The target is alpha-amylase, with this sequence: MVSLFQTGDNGSNQVAFGRGNRGFIIINNDDWALSSTLQTGLPAGTYCDVISGDKVNGNCTGLKVNVGSDGKAHFCISNSAEDPFIAIHADSKL

The starting minibinder is: MSKINIKKRKRILKRLEAAAEEASKNGDSSSDVIELLELAEKMFKVLEENPEMSLSDALKIVFKQ

Computed backbone of the complex, before any changes:
């Protein structure tokens, strides 16, 4: 199952979508920073972004994403970032 | 209307392809993450053919496939 998030009035260049309770990706291709709290559908926990780094020895080498007990997480993605997107999944959970 | 960054789209696609390959090599390819990354790749391939299209519209096309 896939969930869609989008921003804007007529089409959006900031999107997010998930894969059941196992994965979530969010992408900023707009010229404004993305700052949103979104339903990820993931279990509560801390996840390592696999775009900016890896999970190594129980730690993230890149960005961390904190998913609350309600399945929501807050995302901040600058439009000037080299890789302006974040992907997390069950196997990148700490 | 937001400004579309065509060069950034090419970089994102290249990074998505690399991430999907890394996930496959690491054996975590059970894998909802590979399917997720491949859906995102398909979205950006639609955008290569349709440079004026928004991400949300491209994603809708991919979901219909």
């Amino acid at each position: 199952m896939v969930s869609l998030f989008q921003t804007g009035d007529n089409g959006s260049n900031q999107v997010a979508f998930g894969r059941g309770n196992r994965g979530f990706i969010i992408i900023n291709n707009d010229d404004w920073a993305l700052s949103s709290t979104l339903q990820t559908g993931l279990p509560a926990g801390t996840y390592c972004d696999v775009i900016s780094g890896d999970k190594v020895n129980g730690n993230c080498t890149g960005l961390k994403v904190n998913v609350g007990s309600d399945g929501k997480a807050h995302f901040c993605i600058s439009n000037s970032a080299e890789d302006p997107f974040i992907a997390i999944h069950a196997d990148s959970k700490l | 209307m937001s400004k579309i960054n065509i060069k950034k789209r090419k970089r994102i696609l290249k990074r998505l392809e690399a991430a999907a390959e890394e996930a496959s090599k690491n054996g975590d390819s059970s894998s909802d993450v590979i399917e997720l990354l491949e859906l995102a790749e398909k979205m950006f391939k639609v955008l290569e053919e349709n440079p004026e299209m928004s991400l949300s519209d491209a994603l809708k096309i991919v979901f219909k496939q």

All structures and binding effects here are computed rather than measured, and they may be mistaken.

Binder I4, in helix 1, only grazes target N13. What verdict describes the predicted effect of I4K on binding? Improvement. K4 has no lasting target contact, so the benefit may be indirect: binder N5 gains a hydrogen bond to target D31, and binder E35 settles against target R19. This mutant becomes the template, the best design so far, on which new edits are made.

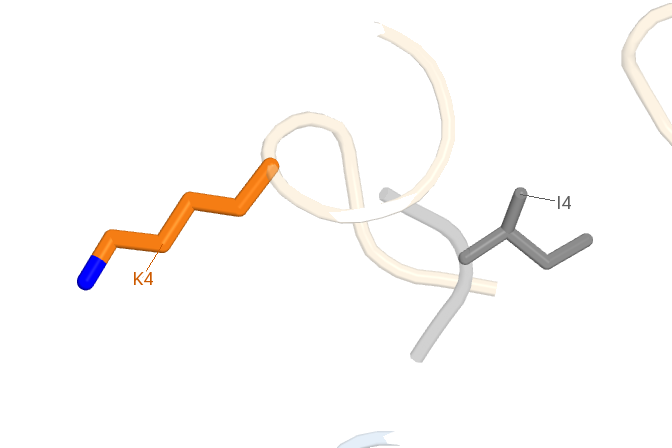
I4K, with the old binder laid onto the new pose, the old side chain gray and the new one orange; target residues, otherwise blue, are too distant to draw. Here and below, any dashes link polar atoms that lie close in one sampled model; some don't hold up in repeat predictions, and the text doesn't count them.

Binder L16 rests against target F85. Is binding lost with L16I? No, it's predicted to be preserved. I16 meets the same ring, which suggests that either branched hydrocarbon can cover it. With nothing gained, the template keeps L16.

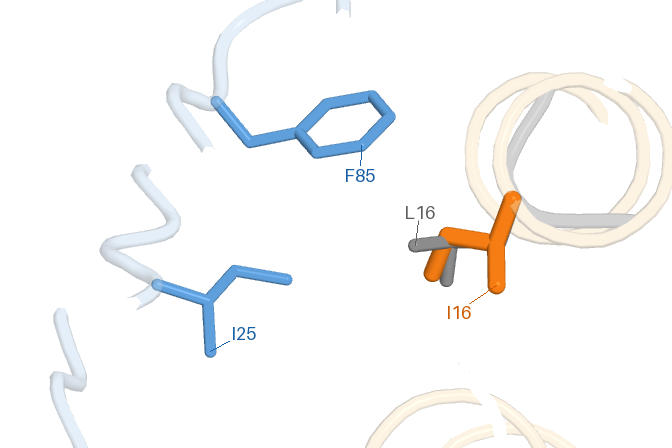
L16I beside target I25 and F85.

Should L16K, which replaces that same leucine against target F85, be avoided? Yes, predicted binding drops sharply. K16 holds no steady contact, and binder N5 loses its hydrogen bond to target D31. Since isoleucine is tolerated, the likely trouble is a charged group where the aromatic ring needs a nonpolar partner.

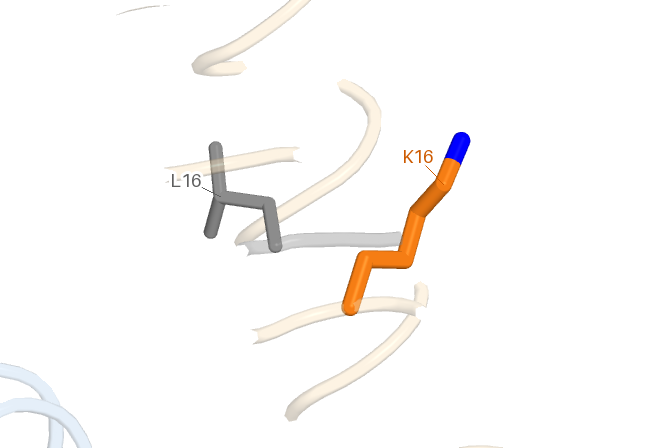
L16K, with the old binder laid onto the new pose and no target residue near enough to draw.

Binder R11 forms salt bridges with target E82 and D83 and hydrogen-bonds to the E82 backbone. What is the predicted binding consequence of R11Y? None. Y11 lies against target D83 and hydrogen-bonds to it, while binder R15 gains a salt bridge there, perhaps making up for the lost charge. The template keeps R11.

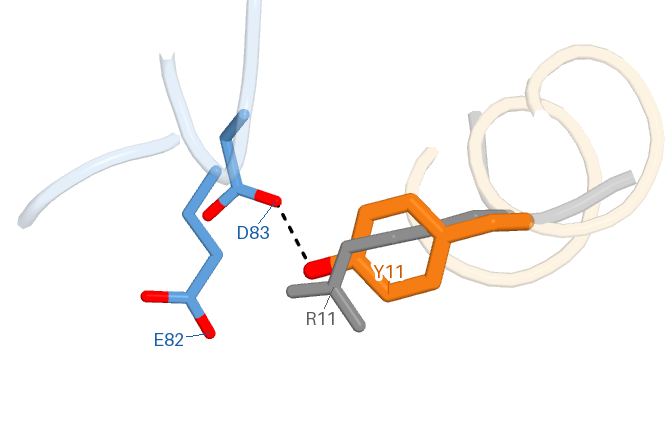
R11Y with target E82 and D83.

Binder L55, in helix 3, nestles among target N13, V15, I27 and N29, and its backbone hydrogen-bonds to target S12 and N13. Is binding lost with L55P? Yes, modelled binding declines. The binder shifts, and P55 touches target Q6 and V15 without either hydrogen bond. Proline lacks an amide hydrogen and restricts the backbone, which probably disrupts this pairing.

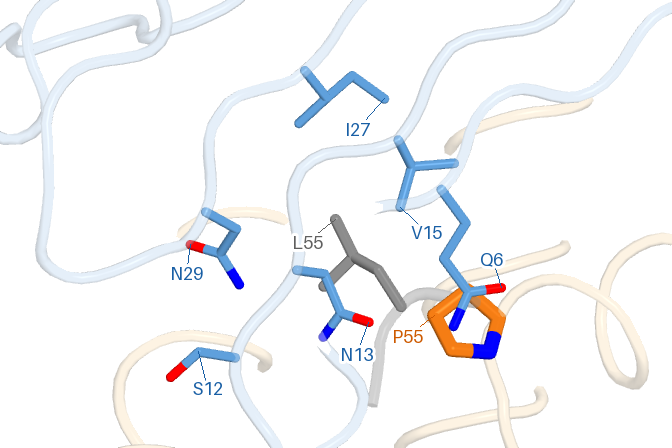
L55P among target Q6, S12, N13, V15, I27 and N29.

Binder M1 leans on target N13. Should M1R be avoided? Yes, binding is expected to drop. R1 finds no stable partner, and the backbone of binder N5 loses its hydrogen bond to target N29. Methionine may help seat the start of the chain, whereas arginine tends to favor water.

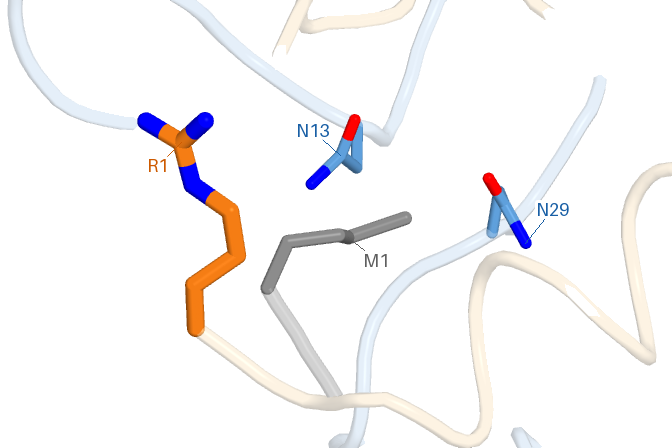
M1R near target N13 and N29.

Binder K8 hydrogen-bonds to the backbone of target N79 and A81 and lies along target P84. Which word sums up predicted binding with K8F? Decline, and a large one. F8 contacts target I27, N29, P84 and F85, but the lysine's hydrogen bonds disappear, as do those from binder N5 to target N29 and D31. The added nonpolar contact apparently cannot repay the polar losses.

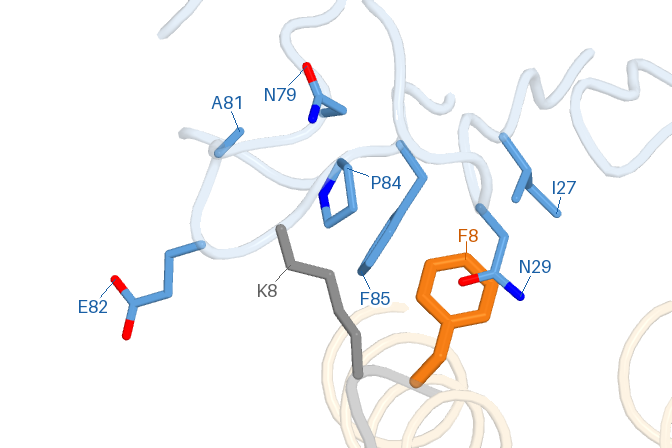
K8F with target I27, N29, N79, A81, P84 and F85.

Binder S2 hydrogen-bonds to target D31, binder I12 touches target P84 and F85, binder L39 meets target F17, and binder L55 sits by target V15 and I27. Is binding lost with S2D/I12M/L39I/L55F? Yes, it declines in the prediction. M12, I39 and F55 keep their packing partners, but D2 lets go of target D31, and F55 loses the backbone bond to target S12. Repulsion between the aspartates or the ring's bulk could contribute, though this mutant isolates neither.

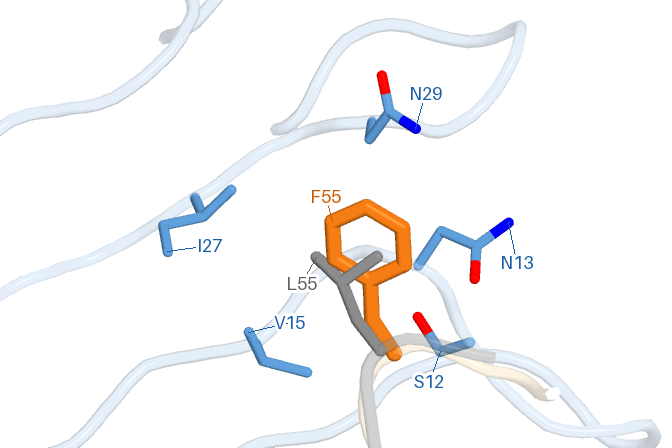
L55F among target S12, N13, V15, I27 and N29.

Binder R15 hydrogen-bonds to the backbone of target V50 and I51, binder D32 pairs with target R22, binder L37 skims target I25, I51 and A87, and binder L55 holds target S12 and N13. Should R15N/D32N/L37M/L55K be avoided? Yes, predicted binding falls steeply. The binder cannot be placed reliably, so its new contacts are unknown. Removing two charged contacts while putting lysine at a partly nonpolar site may be too much at once.

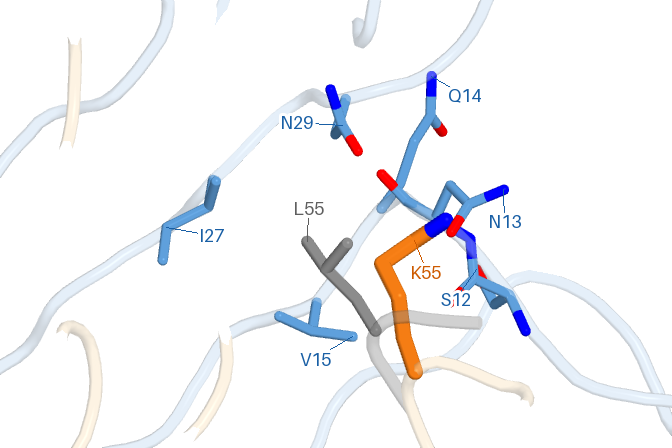
L55K, with the mutant laid onto the earlier pose, near target S12, N13, V15, I27 and N29.

Binder S54, in the loop before helix 3, touches target G11. What effect is S54A predicted to have on binding? None. A54 makes the same contact, so the hydroxyl seems dispensable. The template still carries only I4K.

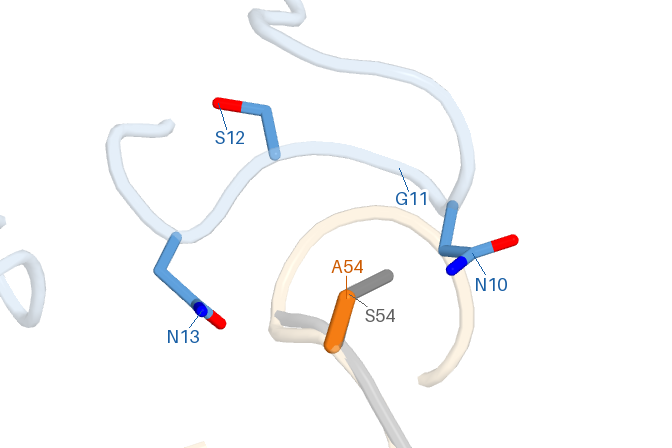
S54A beside target N10, G11, S12 and N13.

Binder L36 fits among target F17, G18, G23, F24 and I25, and binder R11 pairs with target E82 and D83. Binder S30 brushes target D91, as binder A40 does target F17 and I25. Is binding lost with R11K/S30P/L36M/A40V? Yes, computed binding declines greatly. M36 retains only target G23 and F24, K11 loses the salt bridges, P30 has no steady contact, and V40 remains marginal. A poorer fit at position 36 is a plausible cause, but the edits cannot be separated.

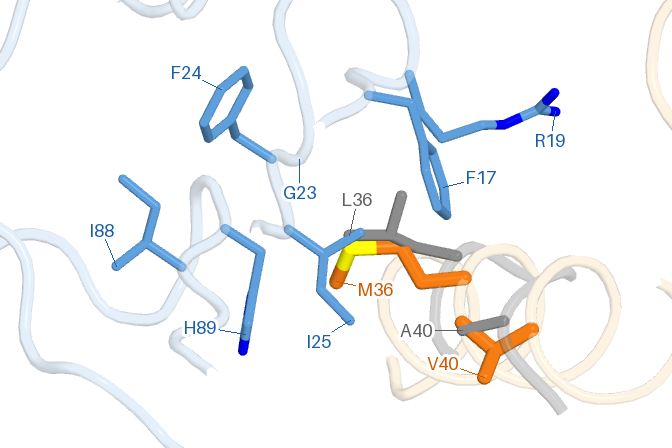
L36M/A40V with target F17, R19, G23, F24, I25, I88 and H89.

Binder E35 forms a salt bridge with target R19, and binder A40 lies just within reach of target F17 and I25. Binder M43 covers target V15, and binder L59 covers target L4 and F17. Should E35D/A40E/M43F/L59F be avoided? Yes, predicted binding drops heavily. No dependable pose emerges to explain why. A carboxylate facing nonpolar strands could be costly, and the two new rings might crowd the interface.

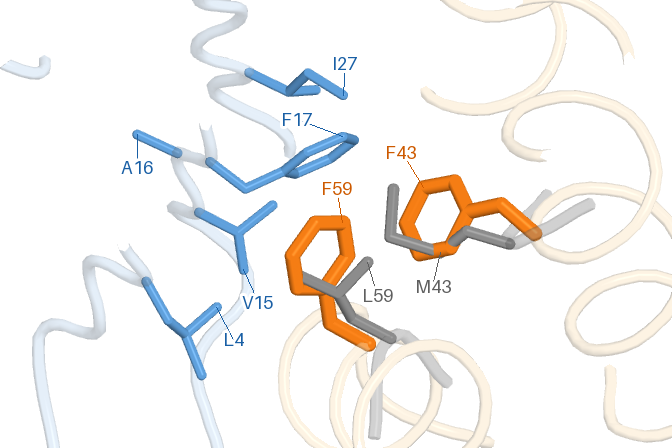
M43F/L59F, with the mutant laid onto the earlier pose, near target L4, V15, A16, F17 and I27.

Binder E35 lies against target R19 as well as pairing with its charge. What word captures the predicted binding consequence of E35F? Improvement. F35 stays against target R19 and reaches target V2, while binder D32 and L36 also gain contact with R19. Arginine offers a flat head and a hydrocarbon stem, and covering these may be worth more than an exposed salt bridge. E35F joins I4K in the template.

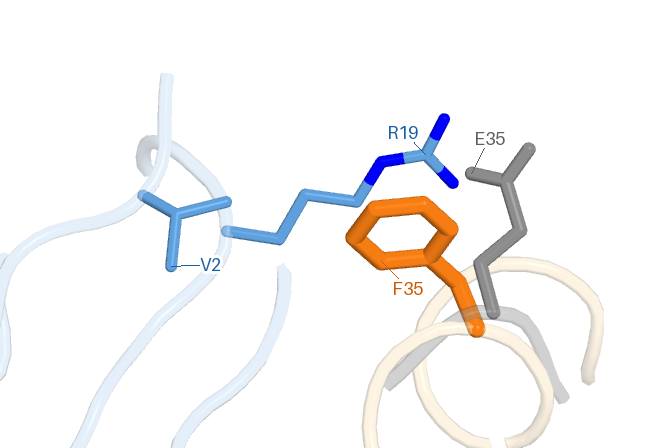
E35F with target V2 and R19.

Binder A23 has no regular target partner, binder S29 touches target D91, binder S30 grazes target H89, and binder L59 rests on target L4 and F17. Is binding lost with A23L/S29K/S30Y/L59K? No, a gain is predicted. Y30 lies against target V50 and H89 and hydrogen-bonds to target D54, K59 moves to target Q6 and V15, and L23 and K29 make only glancing contacts. Tyrosine's ring and hydroxyl plausibly extend the interface, but no single edit can be credited. All four enter the template.

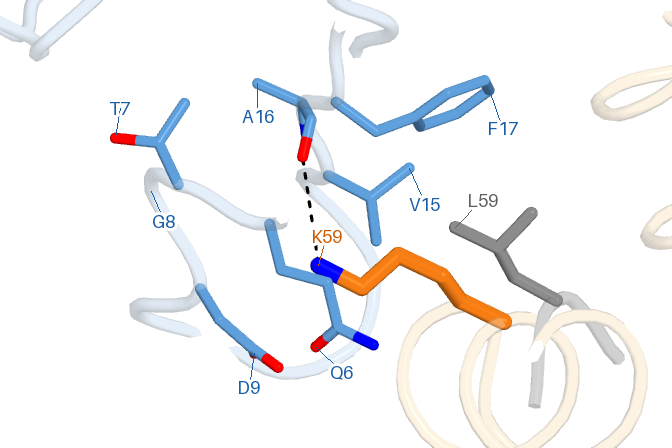
L59K near target Q6, T7, G8, D9, V15, A16 and F17.

Binder A40 now just reaches target F17 and I27. Should A40M be avoided? Not necessarily; it's predicted to be neutral. M40 makes fuller contact with target F17, I25 and I27, and the contacts do not explain why this brings no gain. The template keeps A40.

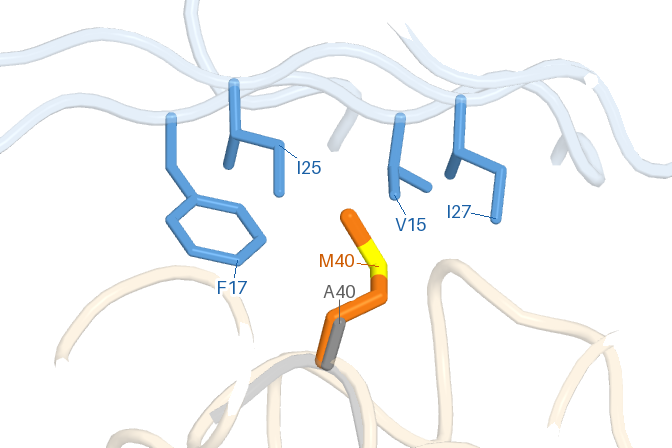
A40M among target V15, F17, I25 and I27.

In this template, binder R11 hydrogen-bonds to the backbone of target A81 and E82. What is the expected effect of R11S on binding? None. S11 has no persistent target contact, which suggests, as R11Y does, that this arginine contributes little. The edit is not carried forward.

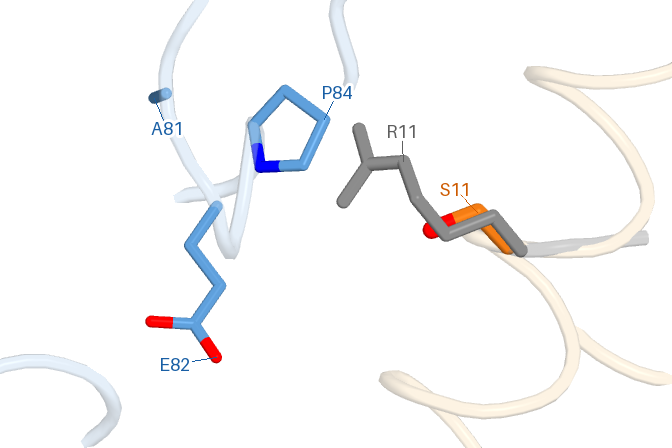
R11S near target A81, E82 and P84.

Binder F35 now touches target L4 and R19. Is binding lost with F35L? No, it's preserved in the model. L35 keeps the contact with target R19, so nonpolar bulk may matter more here than an aromatic ring. The template retains F35.

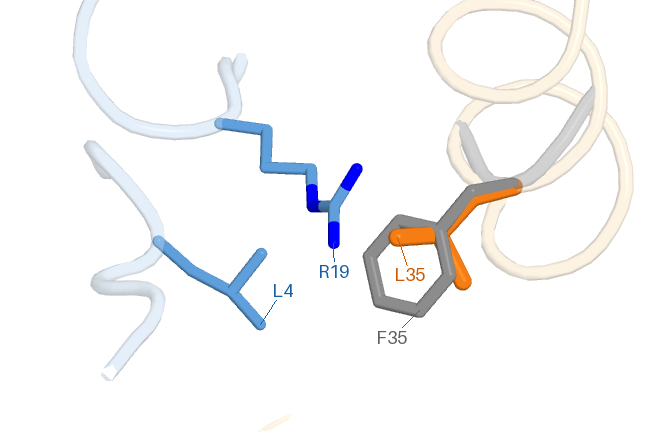
F35L with target L4 and R19.

Binder S54 now sits against target S12. Should S54A be avoided in this template? Not necessarily; the prediction is neutral again. A54 only skims target G11, S12 and N13, and binder S56 trades a hydrogen bond with target D9 for one with the target S12 backbone. The loop seems to accept either small residue, and S54 stays.

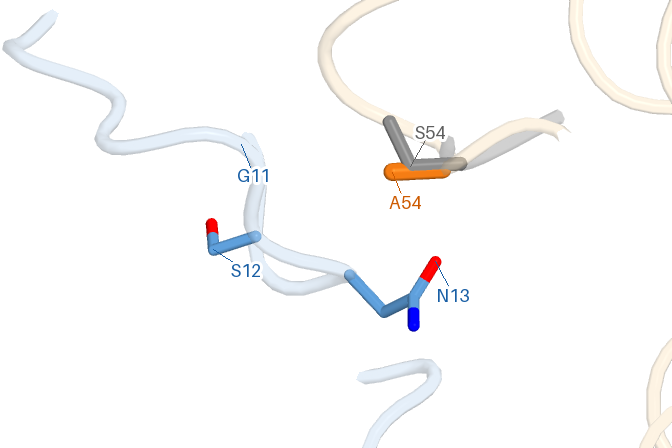
S54A beside target G11, S12 and N13.

Which design comes out best overall? It is I4K/A23L/S29K/S30Y/E35F/L59K, which has a confidently modelled interface and is predicted to bind far better than the start. Its sequence is: MSKKNIKKRKRILKRLEAAAEELSKNGDKYSDVIFLLELAEKMFKVLEENPEMSLSDAKKIVFKQ

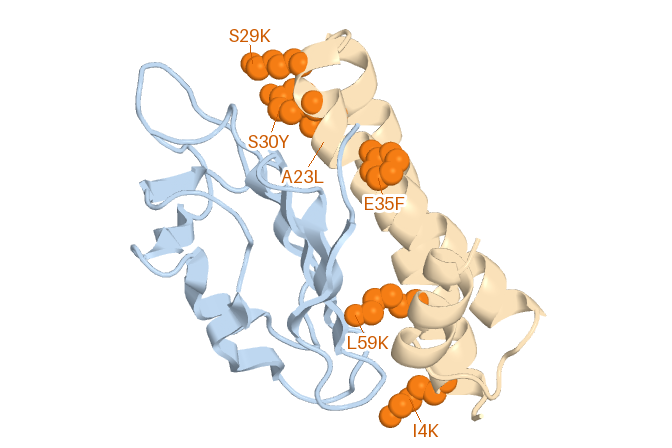
The whole final complex, with the target pale blue, the binder pale orange and the side chains that differ from the start as orange spheres.

What does this target want from a binder? The predictions favor a nonpolar face over its strands. Binder L36 sits among target F17, G23, F24 and I25, binder L39, M43 and F63 gather around target F17, and leucine or isoleucine at binder position 16 covers target F85. At binder position 35, they favor phenylalanine over glutamate against target R19, with leucine doing about as well as phenylalanine. Binder Y30, by target V50, D54 and H89, belongs to a favorable group of edits, though its own share is unknown.

Around that face, the predictions favor polar anchors: lysine at binder position 8 for target backbone oxygens and D31, and leucine at position 55, with its backbone bonded to target S12 and N13. The best design also pairs binder R15 with target E82 and D83, and binder D32 with target R19 and R22, though neither is tested alone. Lysine is favored over isoleucine at binder position 4, while positions 11 and 54 tolerate the single edits tried. The predictions argue against lysine at binder position 16, phenylalanine at 8, proline at 55 and arginine at 1, and against replacing several well-seated interface residues at once.